An antibody approaching this ArsR-type helix-turn-helix protein from the Parcubacteria group meets a chemically mixed surface. A helix carrying both leucines and glutamates lies beside short strands and loops, so the binder must cover nonpolar patches without leaving charged or polar groups buried and unpaired. The structures described here are computed, and the binding outcomes are inferred from them without any measurement.

The target sequence is: MRFDSPEADLIFTALGNKTRRRILQRLSQKPARSISELARAFGISNTAASNQIKILEQAELVIRSQRGKYNHVILAPERTLEILLAIASQFS

The starting antibody Fv, with residues numbered sequentially along each chain, is: VH: QVQLRESGPGLVKPSQTLSLTCTVSGDSVNSIVHLWNWIRQRPGRGLEWIGYIYNNNLFLYNPSLRSRIAISLETAKNQLSLRLSSVSAADTAIYYCARMRVVLIGDEFAKLFDFWGQGTLVTVSS VL: DIQMTQSPSSLSASVGDRVTITCRASHNIRSNLNWYQQKPGKAPKLLIYAASNLHSGVPSRFSGSGSRTDFTLTISSLQPEDFAAYYCQQYYSTPKTFGQGTRLEIK

Backbone model:
């Protein structure tokens, strides 16, 4: 992935906000059962949390997975691997 | 020298839970750079991806099977497992475990199943 | 889901023949396509990744081409060990999906 590609722009936009970075850090520990769980954890409205998750989802940094009555928010491990490899390639 | 090997019962009765184990050698299931997959091949049908696991908190299942699947890691034994509940004759298949590798090619990424187990046949029959 | 359709379903060929197998995706998958070979009673084996890249240890008579929706696997000069089933597989989106397979038989 090139740093000046449209794909990179979505990632940098998603990571350019402190709240979104903190959401990703929280999700790296375990999935959230719902957007409402994240809203409560960060002290923001459900609408604000939904907007943040939409931005992260557009960058493919999170995915949604319905299980029972909950639609979980999950860190995207394939995308995480791609980002790690892209960063490592800059220093080799 | 990476090797994967599936094990489990070859015969399961309808409505029961199918349980399989994949033992990995030459690599760690706790690797931060690989994703561990289950894939099956039903008679007269092609290959069907079941799901993958990165760790016990990060996994993804095929939506068509999601309500019946649990994939987990047992890192102490270097194993991954598959449980498929409420089986029927439609679940008769050869079940494979496979490692997924992410490879950077120029500016693009490939995602590929580079090591497969030998497969284990599971028959669902009364 | 992205549906992968292979053509033909089966074919017969002689040692030394040039063989072409095609794979069509229901959606644009860029070059996010792999090819696998499967011999009877064995697990699939990776041949080609990202449409055209030869996996380590695979003979150079195998090649892949195509992008977007239309992909081709070519065996330039068929050998006895090449009689097998062949599968394409996309990794562009979840769930990852395979073509229905092409069975290559000796005749």
């Amino acid at each position: 992935m090139r740093f000046d590609s449209p794909e990179a722009d979505l990632i940098f936009t998603a990571l350019g906000n402190k709240t979104r970075r903190r959401i990703l850090q929280r999700l790296s520990q375990k999935p959230a059962r719902s957007i409402s769980e994240l809203a409560r954890a960060f002290g923001i409205s459900n609408t604000a949390a939904s907007n943040q998750i939409k931005i992260l989802e557009q960058a493919e940094l999170v995915i949604r997975s319905q299980r029972g009555k909950y639609n979980h928010v999950i860190l995207a491990p394939e995308r995480t691997l791609e980002i790690l490899l892209a960063i490592a390639s800059q220093f080799s | 020298q990476v090797q994967l090997r599936e094990s489990g019962p070859g015969l399961v009765k309808p409505s029961q839970t199918l349980s399989l184990t994949c033992t990995v050698s030459g690599d760690s299931v706790n690797s931060i750079v690989h994703l561990w997959n289950w894939i099956r091949q039903r008679p007269g049908r092609g290959l069907e991806w079941i799901g993958y696991i990165y760790n016990n908190n990060l996994f993804l299942y095929n939506p068509s099977l999601r309500s019946r699947i649990a994939i987990s890691l047992e890192t102490a034994k270097n194993q991954l497992s598959l449980r498929l509940s409420s089986v029927s004759a439609a679940d008769t298949a050869i079940y494979y475990c496979a490692r997924m590798r992410v490879v950077l090619i120029g500016d693009e990424f490939a995602k590929l199943f580079d090591f497969w187990g030998q497969g284990t046949l599971v028959t669902v029959s009364s | 889901d992205i549906q992968m359709t292979q053509s033909p379903s089966s074919l017969s060929a002689s040692v030394g023949d040039r063989v072409t197998i095609t794979c069509r995706a229901s959606h644009n998958i860029r070059s996010n396509l792999n090819w696998y070979q499967q011999k009877p009673g064995k697990a699939p084996k990776l041949l080609i990744y990202a449409a055209s890249n030869l996996h380590s240890g695979v003979p150079s008579r195998f090649s892949g081409s195509g992008s977007r929706t239309d992909f081709t696997l070519t065996i330039s000069s068929l050998q006895p060990e090449d009689f097998a089933a062949y599968y394409c597989q996309q990794y562009y989106s979840t769930p990852k999906t395979f073509g229905q397979g092409t069975r290559l038989e000796i005749k």

This Fv is the first baseline, and a mutant replaces the baseline only when it is predicted to bind better.

## Heavy F109Y

Heavy Phe109, in CDR-H3, rests against Glu82, Leu85 and Ala86 of the target helix. F109Y, when placed in the baseline, unfavorably shifts predicted binding to the target.

The mutant yields no reliable model of the complex, so its contacts cannot be read. The added hydroxyl may be hard to accommodate as the starting Fv sits on the target, but that is conjecture. Phe109 stays.

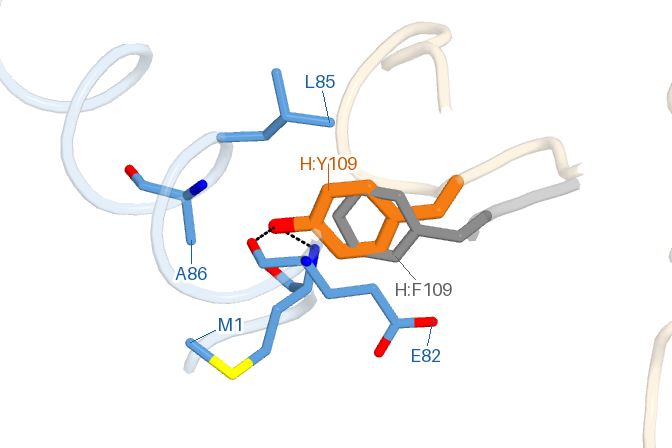
Heavy F109Y beside target Met1, Glu82, Leu85 and Ala86, with the old side chain gray, the new one orange and target residues blue. These views use one predicted model apiece and draw its polar contacts as dashes; the discussion ignores those that don't recur across predictions.

## Heavy F109I

The same phenylalanine, lying on the same stretch of helix, now becomes isoleucine. F109I leaves the Fv a much weaker predicted binder.

Again the bound arrangement is uncertain. Isoleucine is hydrophobic but shorter and branched, and it probably cannot cover the surface that a flat ring does. The baseline is unchanged.

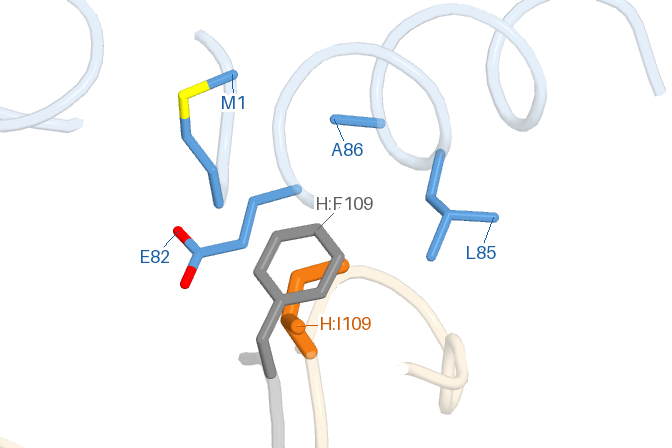
Heavy F109I with target Met1, Glu82, Leu85 and Ala86.

## Heavy L58S

Consider L58S, which replaces a heavy CDR-H2 leucine that packs against target Leu75. Relative to the baseline, predicted affinity is greatly raised.

Ser58 lies against target Ile74, and new hydrogen bonds appear nearby. Heavy Tyr52 bonds to target Glu78, and heavy Asn56 to the backbone of target Leu27 and Ser28, although heavy Phe109 loses touch with Ala86. The smaller side chain probably lets the loop settle where its polar groups find partners, which can be worth more than a leucine's packing. This mutant becomes the baseline.

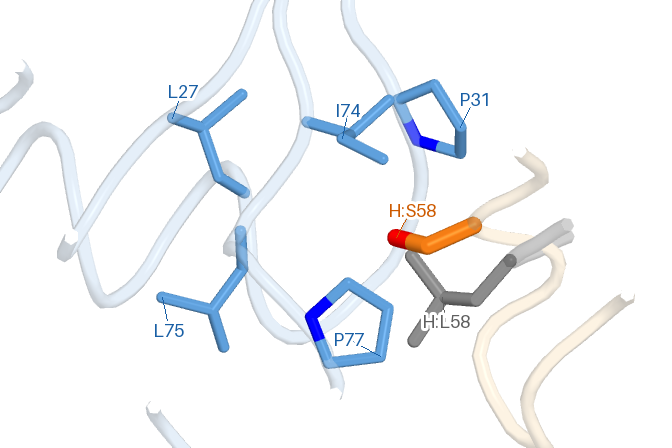
Heavy L58S with target Leu27, Pro31, Ile74, Leu75 and Pro77.

## Heavy L35F and N56G

Heavy Leu35, in CDR-H1, covers target Pro77 and Leu81, while heavy Asn56 holds the backbone of Leu27 and Ser28. Swap in L35F and N56G together, and the Fv ends up a far weaker binder in the prediction.

Phe35 keeps the leucine's partners and adds Glu78, but Gly56 makes no lasting contact. Heavy Ser58 moves from Ile74 to Pro77, and heavy Phe59 lets go of target Ser65 as heavy Arg66 bonds to Ser65 and the Gln66 backbone. Either the lost amide or the bulkier ring could be displacing CDR-H2, and this mutant cannot distinguish them. Neither substitution is kept.

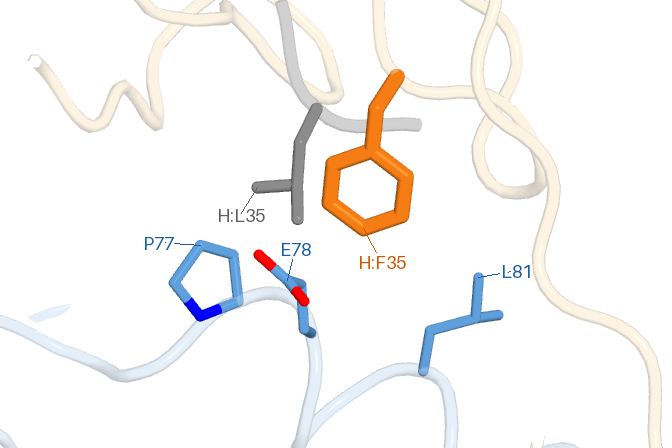
Heavy L35F with target Pro77, Glu78 and Leu81.

## Heavy I32F

Heavy Ile32, in CDR-H1, only grazes target Leu81 and Leu84. After I32F, predicted affinity for the target is much lower.

The ring makes no closer contact with either leucine. Meanwhile heavy Asn56 loses its hydrogen bonds to Leu27 and Ser28, and heavy Asn57 engages Gln29 and Lys30 instead. The extra bulk seems to act indirectly, by disturbing the neighboring loop. Ile32 stays.

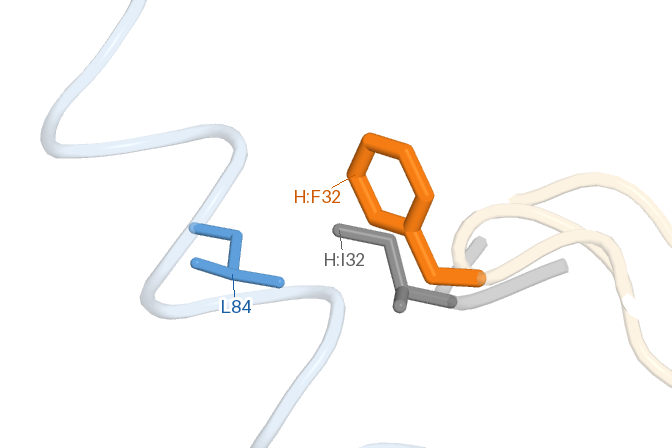
Heavy I32F with target Leu84.

## Heavy V103M

Heavy Val103, in CDR-H3, brushes target Leu85. For the V103M variant, predicted affinity relative to the baseline stays roughly level.

Methionine touches Leu85 just as lightly, which suggests that its extra length finds no additional surface to cover. The valine is retained.

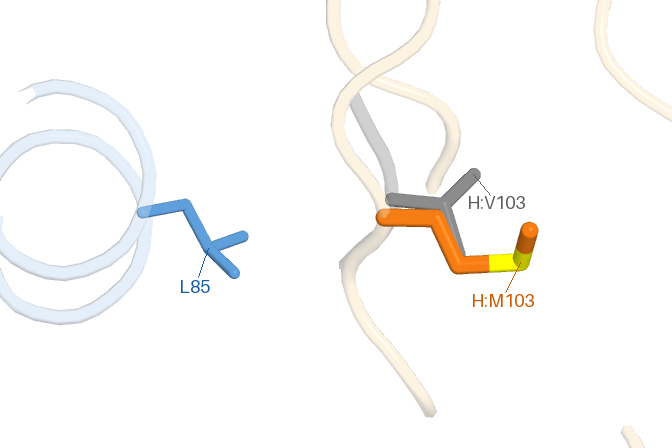
Heavy V103M with target Leu85.

## Heavy L35I and L104K

Heavy Leu35 sits on target Pro77 and Leu81, and heavy Leu104, in CDR-H3, has only glancing contact with Leu85 and Ser89. L35I and L104K, when placed together in the baseline, favorably shift predicted binding.

Ile35 keeps the same partners, while Lys104 packs against Leu85, Ala86 and Ser89. Lysine's methylene groups can lie along a helix while its charge stays in water, and isoleucine may fit its patch more snugly. The gain cannot be assigned to either alone, and both enter the baseline.

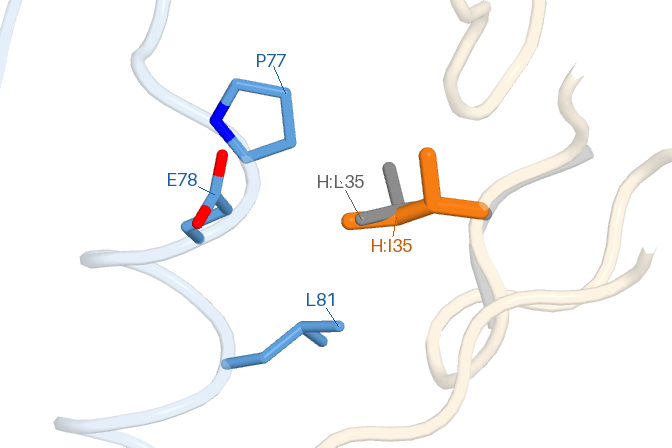
Heavy L35I with target Pro77, Glu78 and Leu81.

## Light T94E

Light Thr94, in CDR-L3, has no persistent contact with the target. T94E leaves the Fv about an equally good predicted binder.

The new carboxylate lies near target Glu78. Like charges repel, but water or the nearby light Lys96 may screen this pair. The substitution is not adopted.

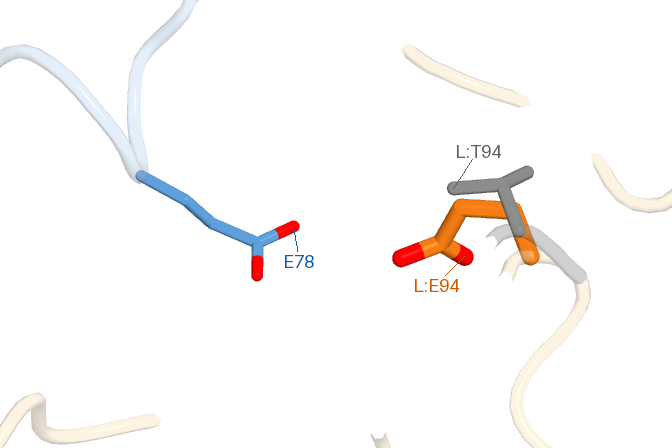
Light T94E with target Glu78.

## Heavy F109Y in the current baseline

Consider F109Y again, now that heavy Phe109 packs on target Glu82 and Leu85 but no longer on Ala86. Relative to the baseline, predicted affinity is neither appreciably raised nor lowered.

Tyr109 preserves the packing and hydrogen-bonds to the Glu82 backbone. That bond may merely repay the cost of taking the hydroxyl out of water. Since the same substitution is unfavorable in the starting Fv, tolerance for it appears to depend on the surrounding interface. Phe109 remains.

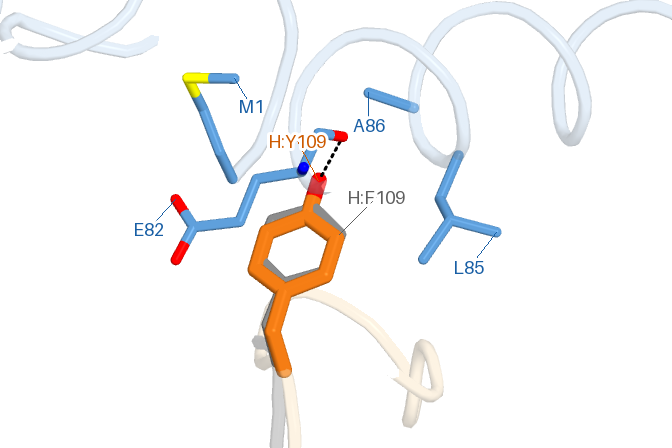
Heavy F109Y in the current baseline, with target Met1, Glu82, Leu85 and Ala86.

## Heavy N55F

Heavy Asn55, in CDR-H2, does not engage the target steadily. Swap in N55F, and the Fv ends up a stronger predicted binder.

Phe55 only skims target Ser28, but its neighbor, heavy Tyr54, now packs against Thr80. The ring may help position the loop, though such modest changes in contact do not fully explain the gain. N55F joins the baseline.

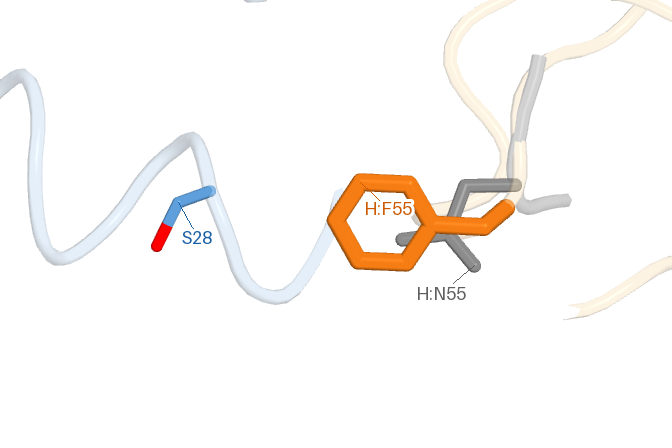
Heavy N55F with target Ser28.

## Heavy D107Y

Heavy Asp107, in CDR-H3, packs on target Met1 and Arg2 and forms a backbone-to-backbone hydrogen bond with Met1. After D107Y, predicted affinity is essentially the same.

Tyrosine keeps these contacts, although heavy Phe109 loses its own with Met1. A bond between backbones needs no particular side chain, which may explain why so large a change is tolerated. Asp107 stays.

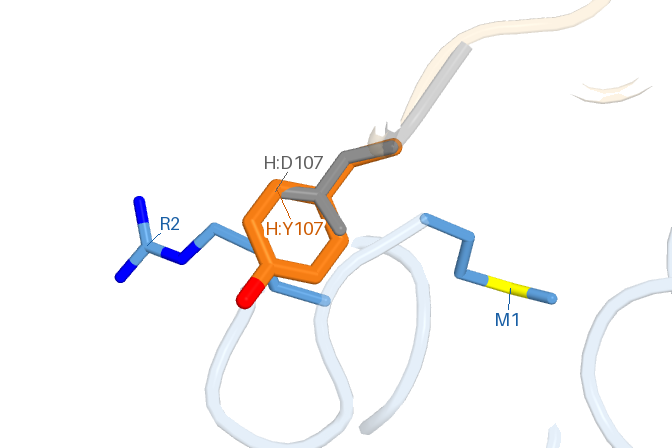
Heavy D107Y with target Met1 and Arg2.

## Heavy K104H

Heavy Lys104 lies along target Leu85, Ala86 and Ser89. For the K104H variant, predicted affinity holds about level with the baseline.

Histidine only grazes Leu85 and Ser89, while heavy Asp107 trades its packing on Met1 for a salt bridge to Arg2. These changes may offset each other, or the lysine's packing may contribute little. Lysine is retained, though it is apparently not essential.

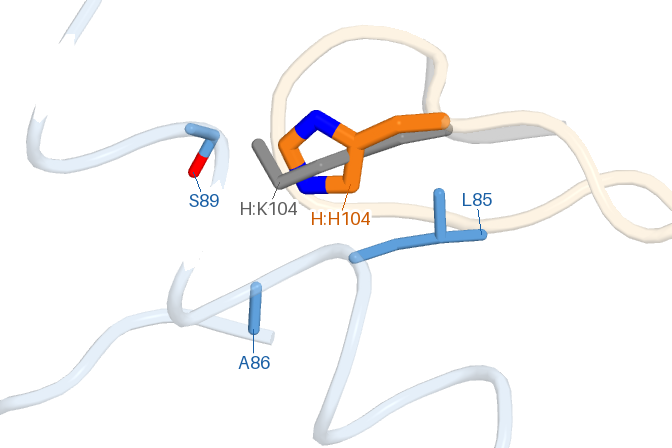
Heavy K104H with target Leu85, Ala86 and Ser89.

## Heavy N57L

Heavy Asn57, in CDR-H2, makes slight contact with target Pro31. N57L, when placed in the baseline, leaves predicted binding about where it was.

Leucine comes no closer to Pro31, so its nonpolar surface probably goes unused. Heavy Tyr54 loses Thr80, and heavy Tyr61 loses a hydrogen bond to target Arg67, with no evident net cost. The baseline stands.

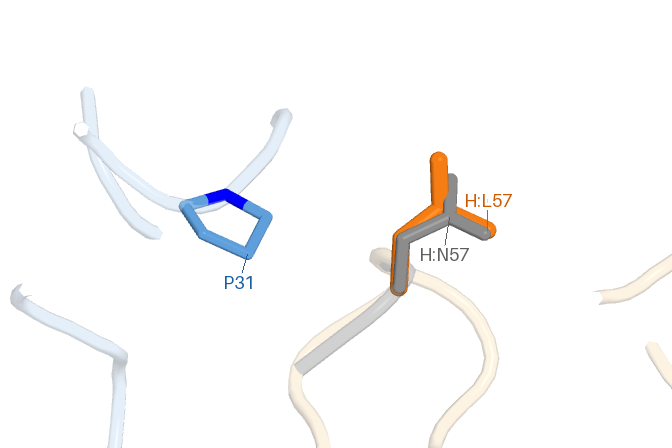
Heavy N57L with target Pro31.

## Heavy N56Q

Heavy Asn56 hydrogen-bonds to the backbone of target Leu27 and packs on Ser28. N56Q leaves the Fv a far weaker predicted binder.

Gln56 rests on Ser28 and Gln29 without making that bond. Heavy Ser58 also loses its hydrogen bond to the Leu75 backbone and its packing on Pro77, and heavy Lys104 slips off Leu85. One extra methylene probably carries the amide past its partner and unsettles the loop. The mutants containing N56G and I32F lose the same Leu27 bond, which supports an anchoring role. Asn56 is kept.

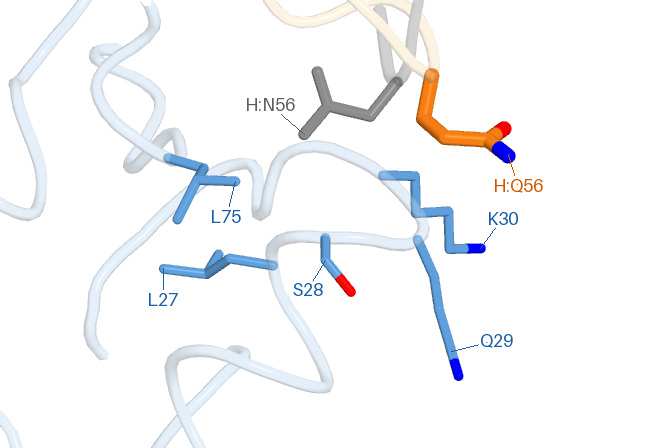
Heavy N56Q with target Leu27, Ser28, Gln29, Lys30 and Leu75.

## Heavy D107E

Consider D107E, which lengthens the heavy-chain aspartate lying against target Met1 and Arg2. Relative to the baseline, predicted affinity is essentially unchanged.

Glutamate preserves the packing and the backbone bond to Met1. As with tyrosine, the main chain seems to matter more here than the side chain. Asp107 remains.

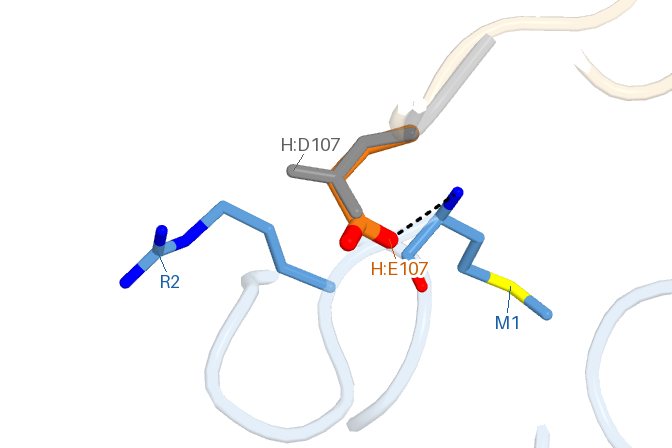
Heavy D107E with target Met1 and Arg2.

## What the target asks of a binder

The best design carries heavy L35I, N55F, L58S and L104K. Its interface is modelled with confidence, and it is predicted to bind far better than the starting Fv.

Its sequence is: VH: QVQLRESGPGLVKPSQTLSLTCTVSGDSVNSIVHIWNWIRQRPGRGLEWIGYIYFNNSFLYNPSLRSRIAISLETAKNQLSLRLSSVSAADTAIYYCARMRVVKIGDEFAKLFDFWGQGTLVTVSS VL: DIQMTQSPSSLSASVGDRVTITCRASHNIRSNLNWYQQKPGKAPKLLIYAASNLHSGVPSRFSGSGSRTDFTLTISSLQPEDFAAYYCQQYYSTPKTFGQGTRLEIK

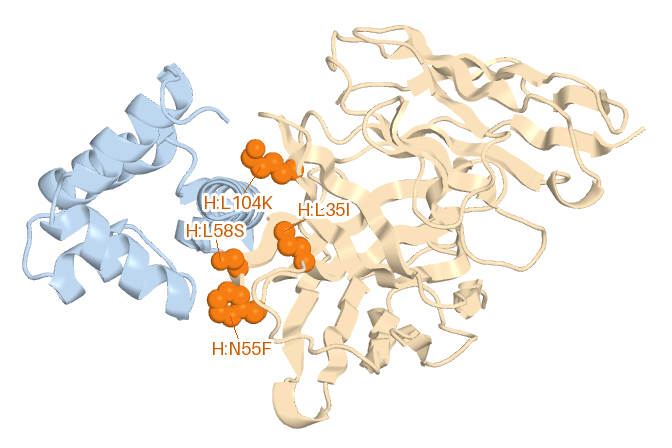
The final complex, with the target pale blue, the binder pale orange and side chains that differ from the start shown as orange spheres.

The predictions favor a closely fitted heavy CDR-H2, with a small serine at 58 against target Ile74 and Leu75, an asparagine at 56 to reach the Leu27 backbone, and a phenylalanine at 55. Heavy Phe59 and Tyr61 extend the contact to Ser65 and Arg67.

Along the target helix, the models cover Pro77, Leu81 and Leu85 with heavy Ile35, Tyr54 and Val102, and they favor an aromatic ring at heavy 109. Heavy Lys111 pairs with Glu78 and Glu82, while light Lys96 and heavy Tyr52 also engage Glu78, although these three binder residues are untested by substitution. Heavy 57, 103, 104 and 107 and light 94 tolerate the alternatives tried.

The predictions argue against leucine at heavy 58, a ring at heavy 32, isoleucine at heavy 109, and changes that pull heavy Asn56 away from the target backbone.